Designing a minibinder against a Parcubacteria response regulator

A phenylalanine, set in a helix just beyond two acidic loop residues, is the most distinctive residue of this site. The target is a two-component system response regulator from the Parcubacteria group, possibly just one domain of it, and the binder is a helical protein of 86 residues. Every structure and every effect on binding here comes from computation, not measurement.

Target: MKVLVIDEDKFVINIYESEFHQQNIEVVAAFDGDDGWEKVKAEKPDLIIMELILFKINGFDLIKKIKNDKKLKNIPIVVCSSLNQQDDIDESMKLGALKYFSKQTYSLKQVTKEVLDILISLM

Starting binder: GVERLARKIKKLRKGIPRKERLDVEHELFSILRAMRDEGVIDLDEYDEFYSLVNVLAEPGVPISPEQEKLLRKMLRVIREFLERKA

Co-folded model of the target and the binder:
């Protein structure tokens, strides 16, 4: 199982790498929207964890690009974002995100547990 | 400078289109991350400041005197950080 994490914050990437490694899940890191787009195509991950605030391609536009691509649209997208406004949540869900977690209310460990449940359901 | 950032925060509080808001929030969060990573602020200060940014991004919501004090502190810390980088 392979998870792509798209987040500019290396602190966030390091936590996910540690948490998923304990579960024998490979993490691929992307540090901006362009990097995320290239790695979705190259790596074909089983799931994406994505921030919305990204350089180059913002997360809203990136969700749209992925969900409009016939080969990539079925990859689950979980948003984990510093943004917590309901309008942003609603827009990301409308664009095709599977779940939304605000970084203000959910720890990255909690998000990891939720993602593990999703990955198990894909088996 | 900090004056430019303070003007952007003022716009943020009025309510601006999402694309413009994302640019302002992105700049603020990037500065906060840099300050955390360089040890200018600790994790508790980082958490306080980033939560404040989310409050400031709620258009038309007044902030408390405690939040006003925190905003002045955040801008002072950012000013000192940016001046050190100049």
């Amino acid at each position: 199982m392979k998870v792509l994490v798209i987040d500019e914050d290396k602190f966030v990437i390091n936590i996910y790498e540690s948490e998923f490694h304990q579960q024998n899940i490979e993490v691929v890191a992307a540090f901006d929207g362009d990097d995320g787009w290239e790695k979705v195509k190259a790596e074909k991950p089983d799931l994406i964890i994505m921030e919305l605030i990204l350089f180059k391609i913002n997360g809203f536009d990136l969700i749209k690009k992925i969900k409009n691509d016939k080969k990539l649209k079925n990859i689950p997208i979980v948003v984990c974002s510093s943004l917590n406004q309901q309008d942003d949540i609603d827009e990301s869900m409308k664009l095709g995100a599977l779940k939304y977690f605000s970084k203000q209310t959910y720890s990255l460990k909690q998000v990891t547990k939720e993602v593990l449940d999703i990955l198990i359901s894909l088996m | 400078g900090v004056e430019r950032l303070a003007r952007k925060i003022k716009k943020l509080r009025k309510g601006i289109p999402r694309k413009e808001r994302l640019d302002v929030e992105h700049e603020l969060f990037s500065i906060l991350r840099a300050m955390r990573d360089e040890g200018v602020i600790d994790l508790d200060e980082y958490d306080e400041f980033y939560s404040l940014v989310n409050v400031l991004a709620e258009p038309g919501v007044p902030i408390s005197p405690e939040q006003e004090k925190l905003l002045r502190k955040m801008l002072r810390v950012i000013r000192e950080f940016l001046e050190r980088k100049a």

Each mutant is built from the incumbent, the best design so far, and compared with it. Mutations are always in the binder.

1. Q: Take K19→R + E25→A + N54→Y. K19 grazes target N58 and D61, E25 grazes I53 and L83, and N54 hydrogen-bonds to Q104 and the S82 backbone. Is this mutant predicted to retain less affinity? A: Yes, far less, so the starting design stays. R19 forms a salt bridge with target D61, and Y54 spreads over S82, L83, N84 and Q104. But binder Y50, S51 and E58 lose contacts, suggesting that the large ring crowds its neighbours.

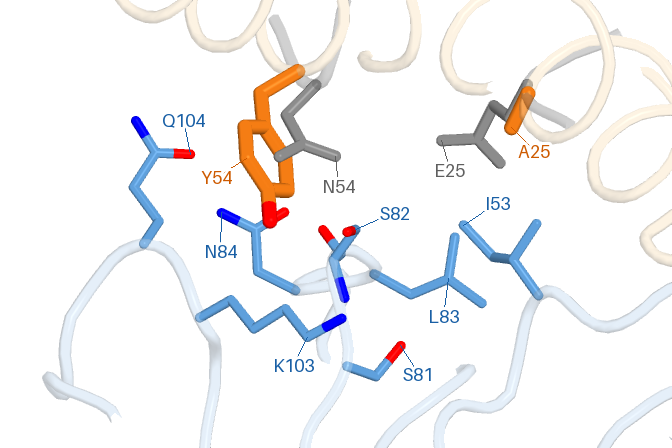
N54→Y and E25→A beside target I53, S82, L83, N84 and Q104, with old side chains gray, new ones orange and target residues blue. Here and below, any dashes link polar atoms that lie close in one sampled model; the text follows the consensus of the predictions, so the two can differ.

2. Q: D37 has no steady partner, Y46 brushes target D9, and E58 rests against Q85. Tighter or looser predicted binding after D37→W + Y46→A + E58→R? A: Looser, and the mutant is dropped. W37 reaches target K10 and F11, but A46 touches nothing and R58 only skims N84 and Q85. Binder Y50 and N54 also lose packing, which may outweigh the gain.

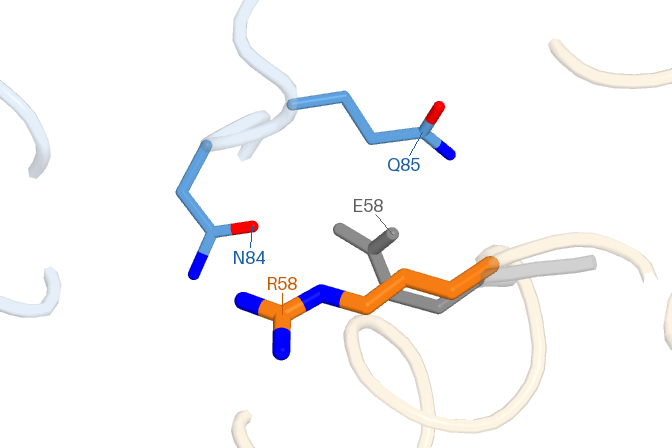
E58→R beside target N84 and Q85.

3. Q: Neither A6 in helix 1 nor L43 in helix 3 steadily touches the target. Is A6→R + L43→F likely to harm predicted binding? A: No, it is likely beneficial, and this becomes the incumbent. R6 still has no partner, while F43 meets target F11. Contact between the two aromatic rings is the plausible source of the gain, though it is not tested alone.

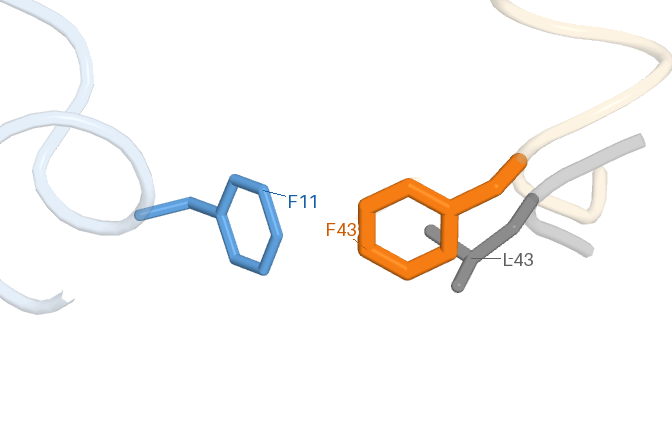
L43→F beside target F11.

4. Q: R36 forms a salt bridge with target D9, N54 hydrogen-bonds to the S82 backbone, and E58 lies against Q85. What does R36→N + N54→D + E58→A do to the modelled interaction? A: It loosens it greatly, and the incumbent stands. The mutant cannot be placed reliably on the target. Losing the salt bridge could contribute, as could aspartate's inability to donate a side-chain hydrogen bond.

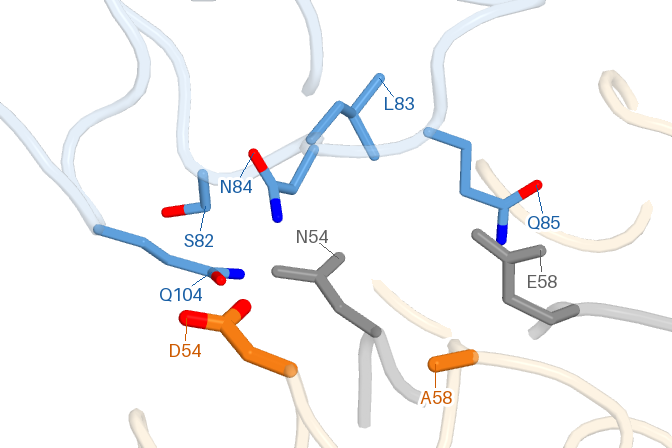
N54→D and E58→A beside target S82, N84, Q85 and Q104.

5. Q: R33 pairs with target E8 and touches D9, Y50 contacts Q104 and hydrogen-bonds to the K103 backbone, and E58 meets Q85. Is R33→I + Y50→S + E58→D predicted to retain less affinity? A: No, it holds more, and all three mutations carry forward. I33 keeps only the D9 contact, while S50 and D58 just brush their partners. However, binder R21, E25 and H26 gain contacts with target Q85, L83 and L54, respectively. Smaller side chains may let helix 2 settle better.

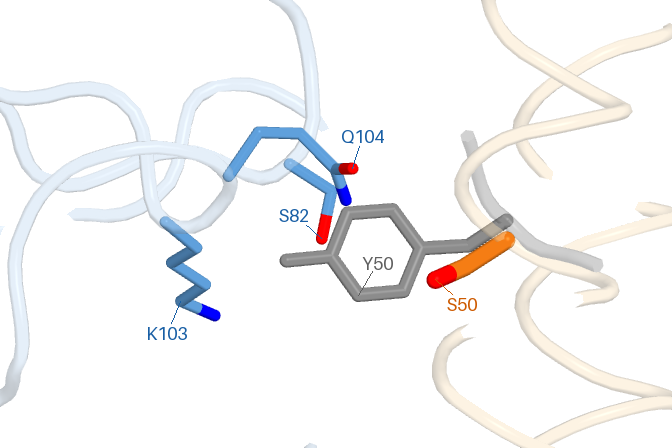
Y50→S beside target S82, K103 and Q104.

6. Q: D37 sits near the like-charged target D9, and the backbone of A57 hydrogen-bonds to Q85. Tighter or looser predicted binding after D37→Q + A57→V? A: Looser, so neither is kept. Q37 removes the repulsion and V57 leans on target Q85. Yet binder R18 and K19 lose salt bridges to D87 and D61, and H26 loses its hydrogen bond to E8. Perhaps the larger valine shifts the binder.

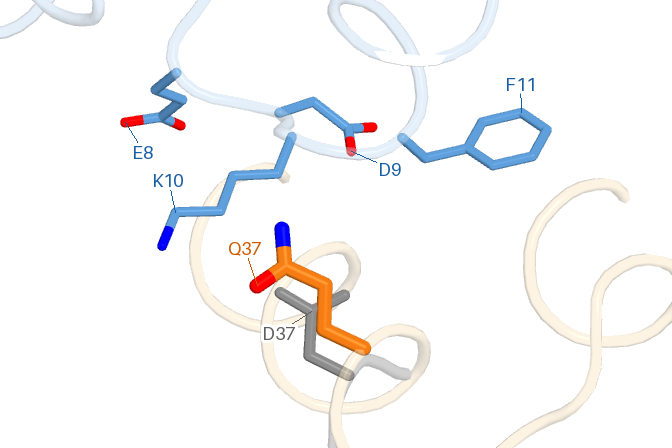
D37→Q beside target E8, D9, K10 and F11.

7. Q: I33 lies against target D9, and S51 grazes Q104. Is I33→F + S51→F likely to harm predicted binding? A: Yes, likely harmful, and the incumbent stays. The rings rest on those same partners, but the helix 2 contacts gained in mutant 5 disappear. Added bulk against these polar residues may undo the earlier fit.

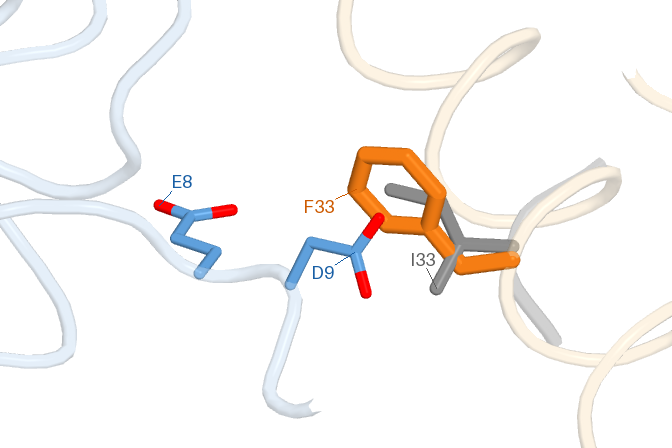
I33→F beside target E8 and D9.

8. Q: I33 touches target D9 and F43 touches F11, while S50 and D58 skim Q104 and Q85. What does I33→R + F43→L + S50→Y + D58→Q do to the modelled interaction? A: It loosens it sharply, and the mutant is discarded. The salt bridge to target E8 returns, and Y50 and Q58 make fuller contact, but L43 leaves F11 and helix 2 loses L83 and L54. This largely reverses both earlier gains, suggesting that those nonpolar contacts are worth more than the restored ones.

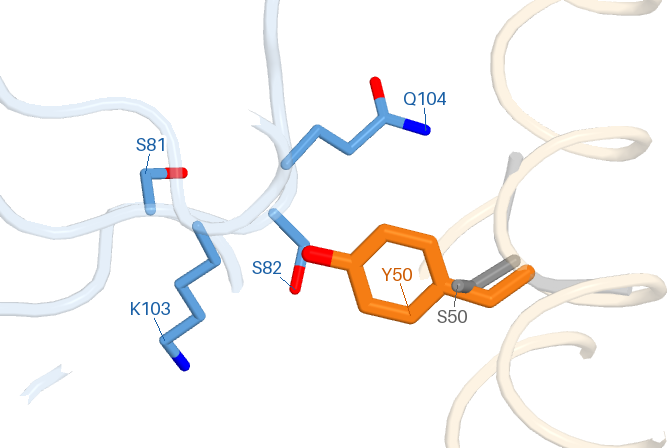
S50→Y beside target S81, S82, K103 and Q104.

9. Q: Take E25→L + F43→W + S51→N + N54→I. E25 touches target L83 near the like-charged D88, F43 meets F11, S51 grazes Q104, and N54 hydrogen-bonds to the S82 backbone. Is this mutant predicted to retain less affinity? A: No, it holds more, and becomes the incumbent. L25 settles against target I53, I54 against S82 and L83, and W43 against F11, while N51 still only grazes Q104. Covering nonpolar surface and removing a repulsive charge probably repay the lost hydrogen bond, though no single mutation can take the credit.

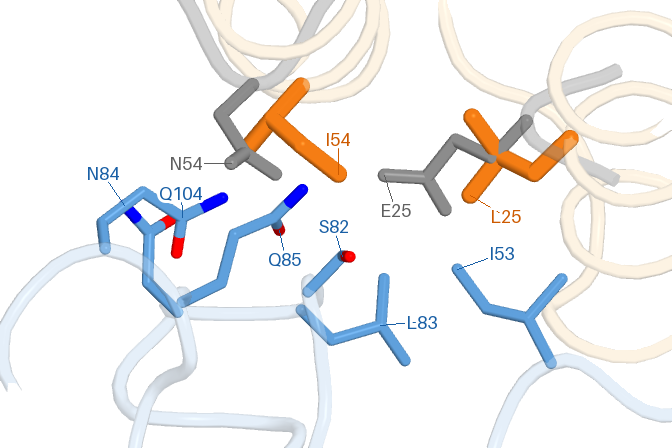
N54→I and E25→L beside target I53, S82, L83, N84 and Q104.

10. Q: L22 contacts target N58 and F60, L25 contacts I53, F29 covers I53 and S82, and I54 covers S82 and L83. Tighter or looser predicted binding after L22→Q + L25→F + F29→L + I54→D? A: Much looser, so nothing is kept. Q22 gains a hydrogen bond to target D88 and F25 moves to L83, but L29 and D54 make only glancing contact. The nonpolar core of the interface appears to thin out.

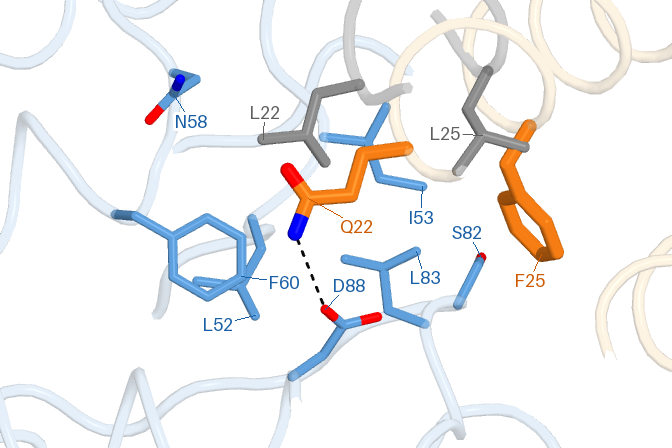
L22→Q and L25→F beside target I53, N58, F60, L83 and D88.

11. Q: R18 lies against target F60 and E91 and pairs with D88. H26 touches F55, F29 covers I53 and S82, and D58 meets Q85. Is R18→N + H26→Q + F29→Q + D58→N likely to harm predicted binding? A: Yes, likely harmful, and the incumbent stays. Q26 gains a hydrogen bond to target E8, and position 58 keeps Q85, but N18 and Q29 scarcely reach the target. Losing both a salt bridge and an aromatic ring is the likely cost.

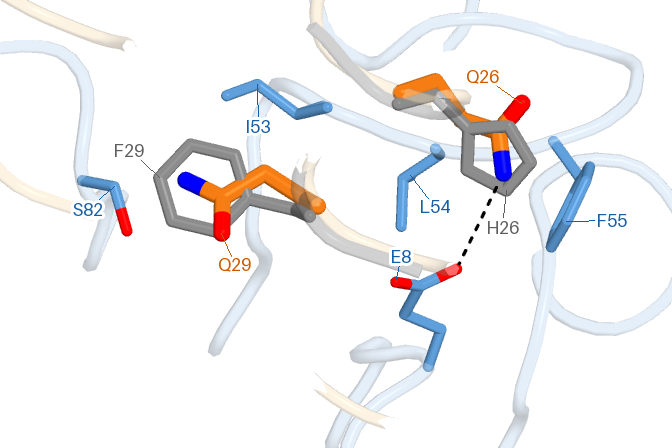
H26→Q and F29→Q beside target E8, I53, F55 and S82.

12. Q: R18 pairs with target D88, L22 contacts N58 and F60, L25 contacts I53, and loop residue P59 has no steady partner. What does R18→E + L22→Y + L25→E + P59→A do to the modelled interaction? A: It loosens it greatly, and the mutant is dropped. No dependable arrangement of the complex emerges. Two new negative charges near target D88 are plausible culprits.

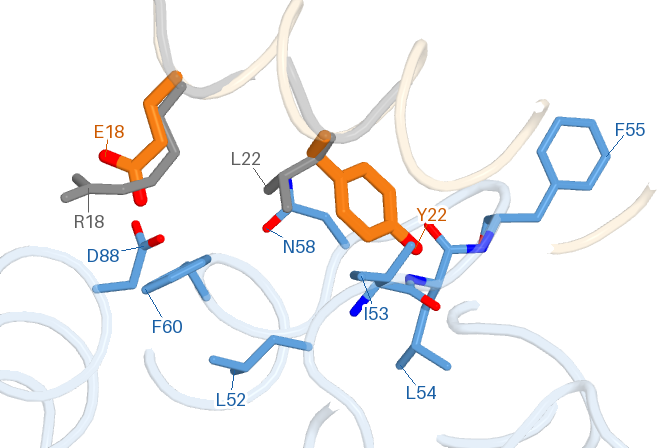
L22→Y and R18→E, laid onto the earlier design's pose, beside target I53, N58, F60 and D88.

13. Q: L22 touches target N58 and F60, I33 touches E8 and D9, and Y46 brushes D9. Is L22→F + I33→L + Y46→I predicted to retain less affinity? A: Yes, far less, so the incumbent holds. F22 adds target L52, I53 and L83 to its partners, while L33 loses E8 and I46 touches nothing. Binder S30 loses its hydrogen bond to E8, and D58 leaves Q85. These contacts do not readily explain so large a drop.

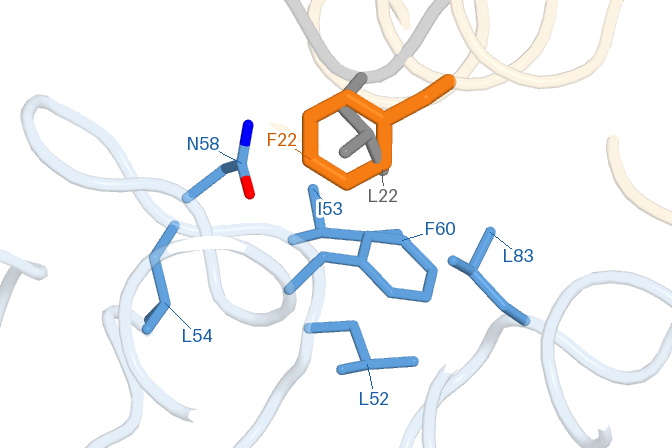
L22→F beside target L52, I53, N58, F60 and L83.

14. Q: W43 rests on target F11, and I54 on S82 and L83. Tighter or looser predicted binding after W43→E + I54→N? A: Looser, and neither is kept. E43 still touches target F11, and N54 hydrogen-bonds to S82, N84 and Q85, but L83 drops from its partners and binder L25 loses I53. Polar replacements seem a poor trade for the nonpolar packing.

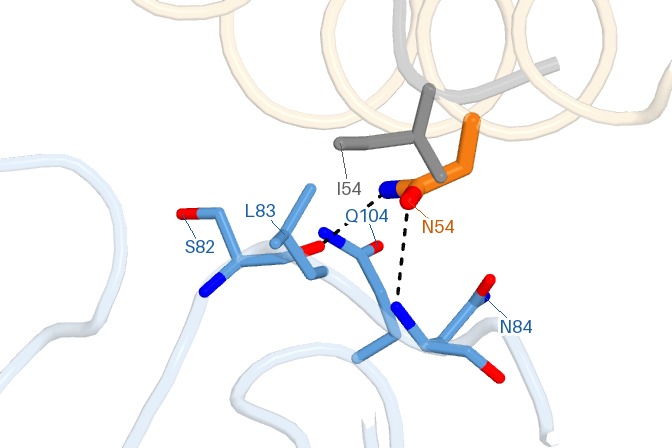
I54→N beside target S82, L83, N84 and Q104.

15. Q: S30 hydrogen-bonds to target E8, I54 covers S82 and L83, and D58 meets Q85. Is S30→N + I54→K + D58→E likely to harm predicted binding? A: Yes, likely very harmful, and the incumbent stays. N30 keeps the hydrogen bond, but K54 loses target L83 and E58 only skims N84 and Q85. An unpaired charge at position 54 may be costly.

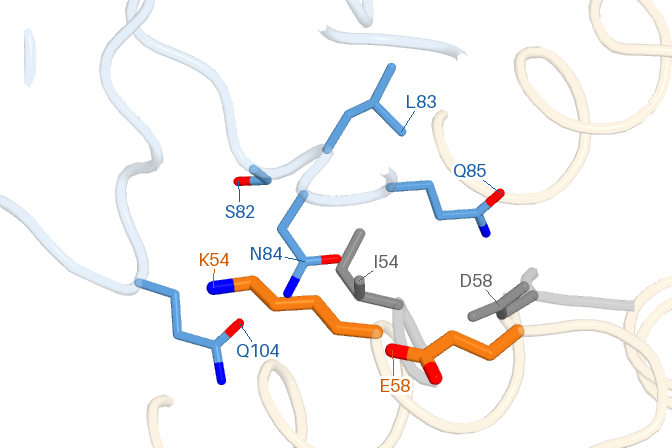
I54→K and D58→E beside target S82, L83, N84 and Q85.

16. Q: H26 touches target F55, F29 covers I53 and S82, R36 pairs with D9, and I54 covers S82 and L83. What does H26→L + F29→Y + R36→N + I54→Y do to the modelled interaction? A: It loosens it greatly, and the mutant is discarded. L26 spreads across target I53, L54 and F55, but Y29 turns toward E8 and D9, N36 has no partner, and Y54 trades L83 for Q104. The lost salt bridge and the redirected side chains probably share the blame.

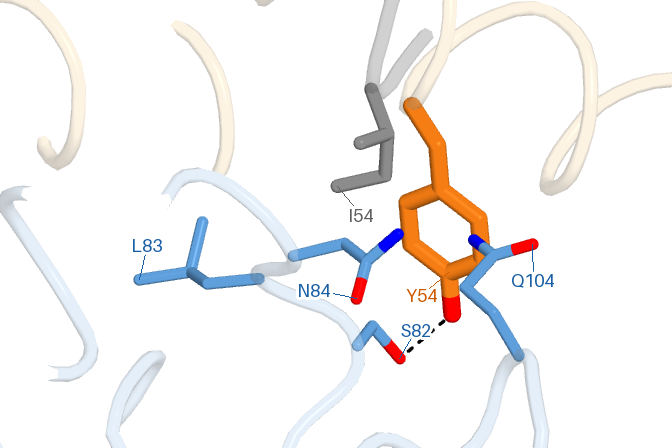
I54→Y beside target S82, L83, N84 and Q104.

The best design is mutant 9, with a confidently modelled interface and predicted binding far better than at the start. It carries A6→R + E25→L + R33→I + L43→W + Y50→S + S51→N + N54→I + E58→D.

Final binder: GVERLRRKIKKLRKGIPRKERLDVLHELFSILIAMRDEGVIDWDEYDEFSNLVIVLADPGVPISPEQEKLLRKMLRVIREFLERKA

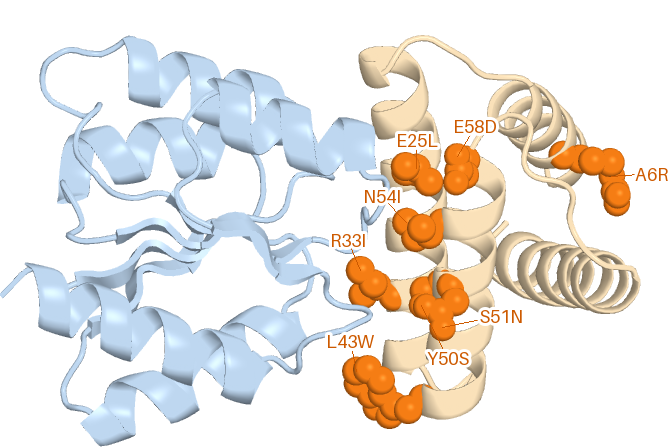
The whole final complex, with the target pale blue, the binder pale orange and side chains that differ from the start as orange spheres.

What does this target want? Because the mutations come in groups, each preference is an inference. The predictions favor a nonpolar core, with binder L22 against target F60, L25 and F29 against I53, and I54 against S82 and L83, along with an aromatic residue at position 43 to meet target F11. Around that core they favor binder R18 and R21 paired with target D88, R36 paired with D9, and S30 hydrogen-bonded to E8. H26 meets target F55, while A57 and D58 hold Q85. Modest side chains, as in I33, S50 and A57, appear to suit the edges.

The predictions disfavor tyrosine or a charge at binder position 54, replacing F29, giving up R18 or R36, and placing acidic residues near target D88. They also warn against adding bulk merely to touch more of the target, since a new contact often comes with losses elsewhere.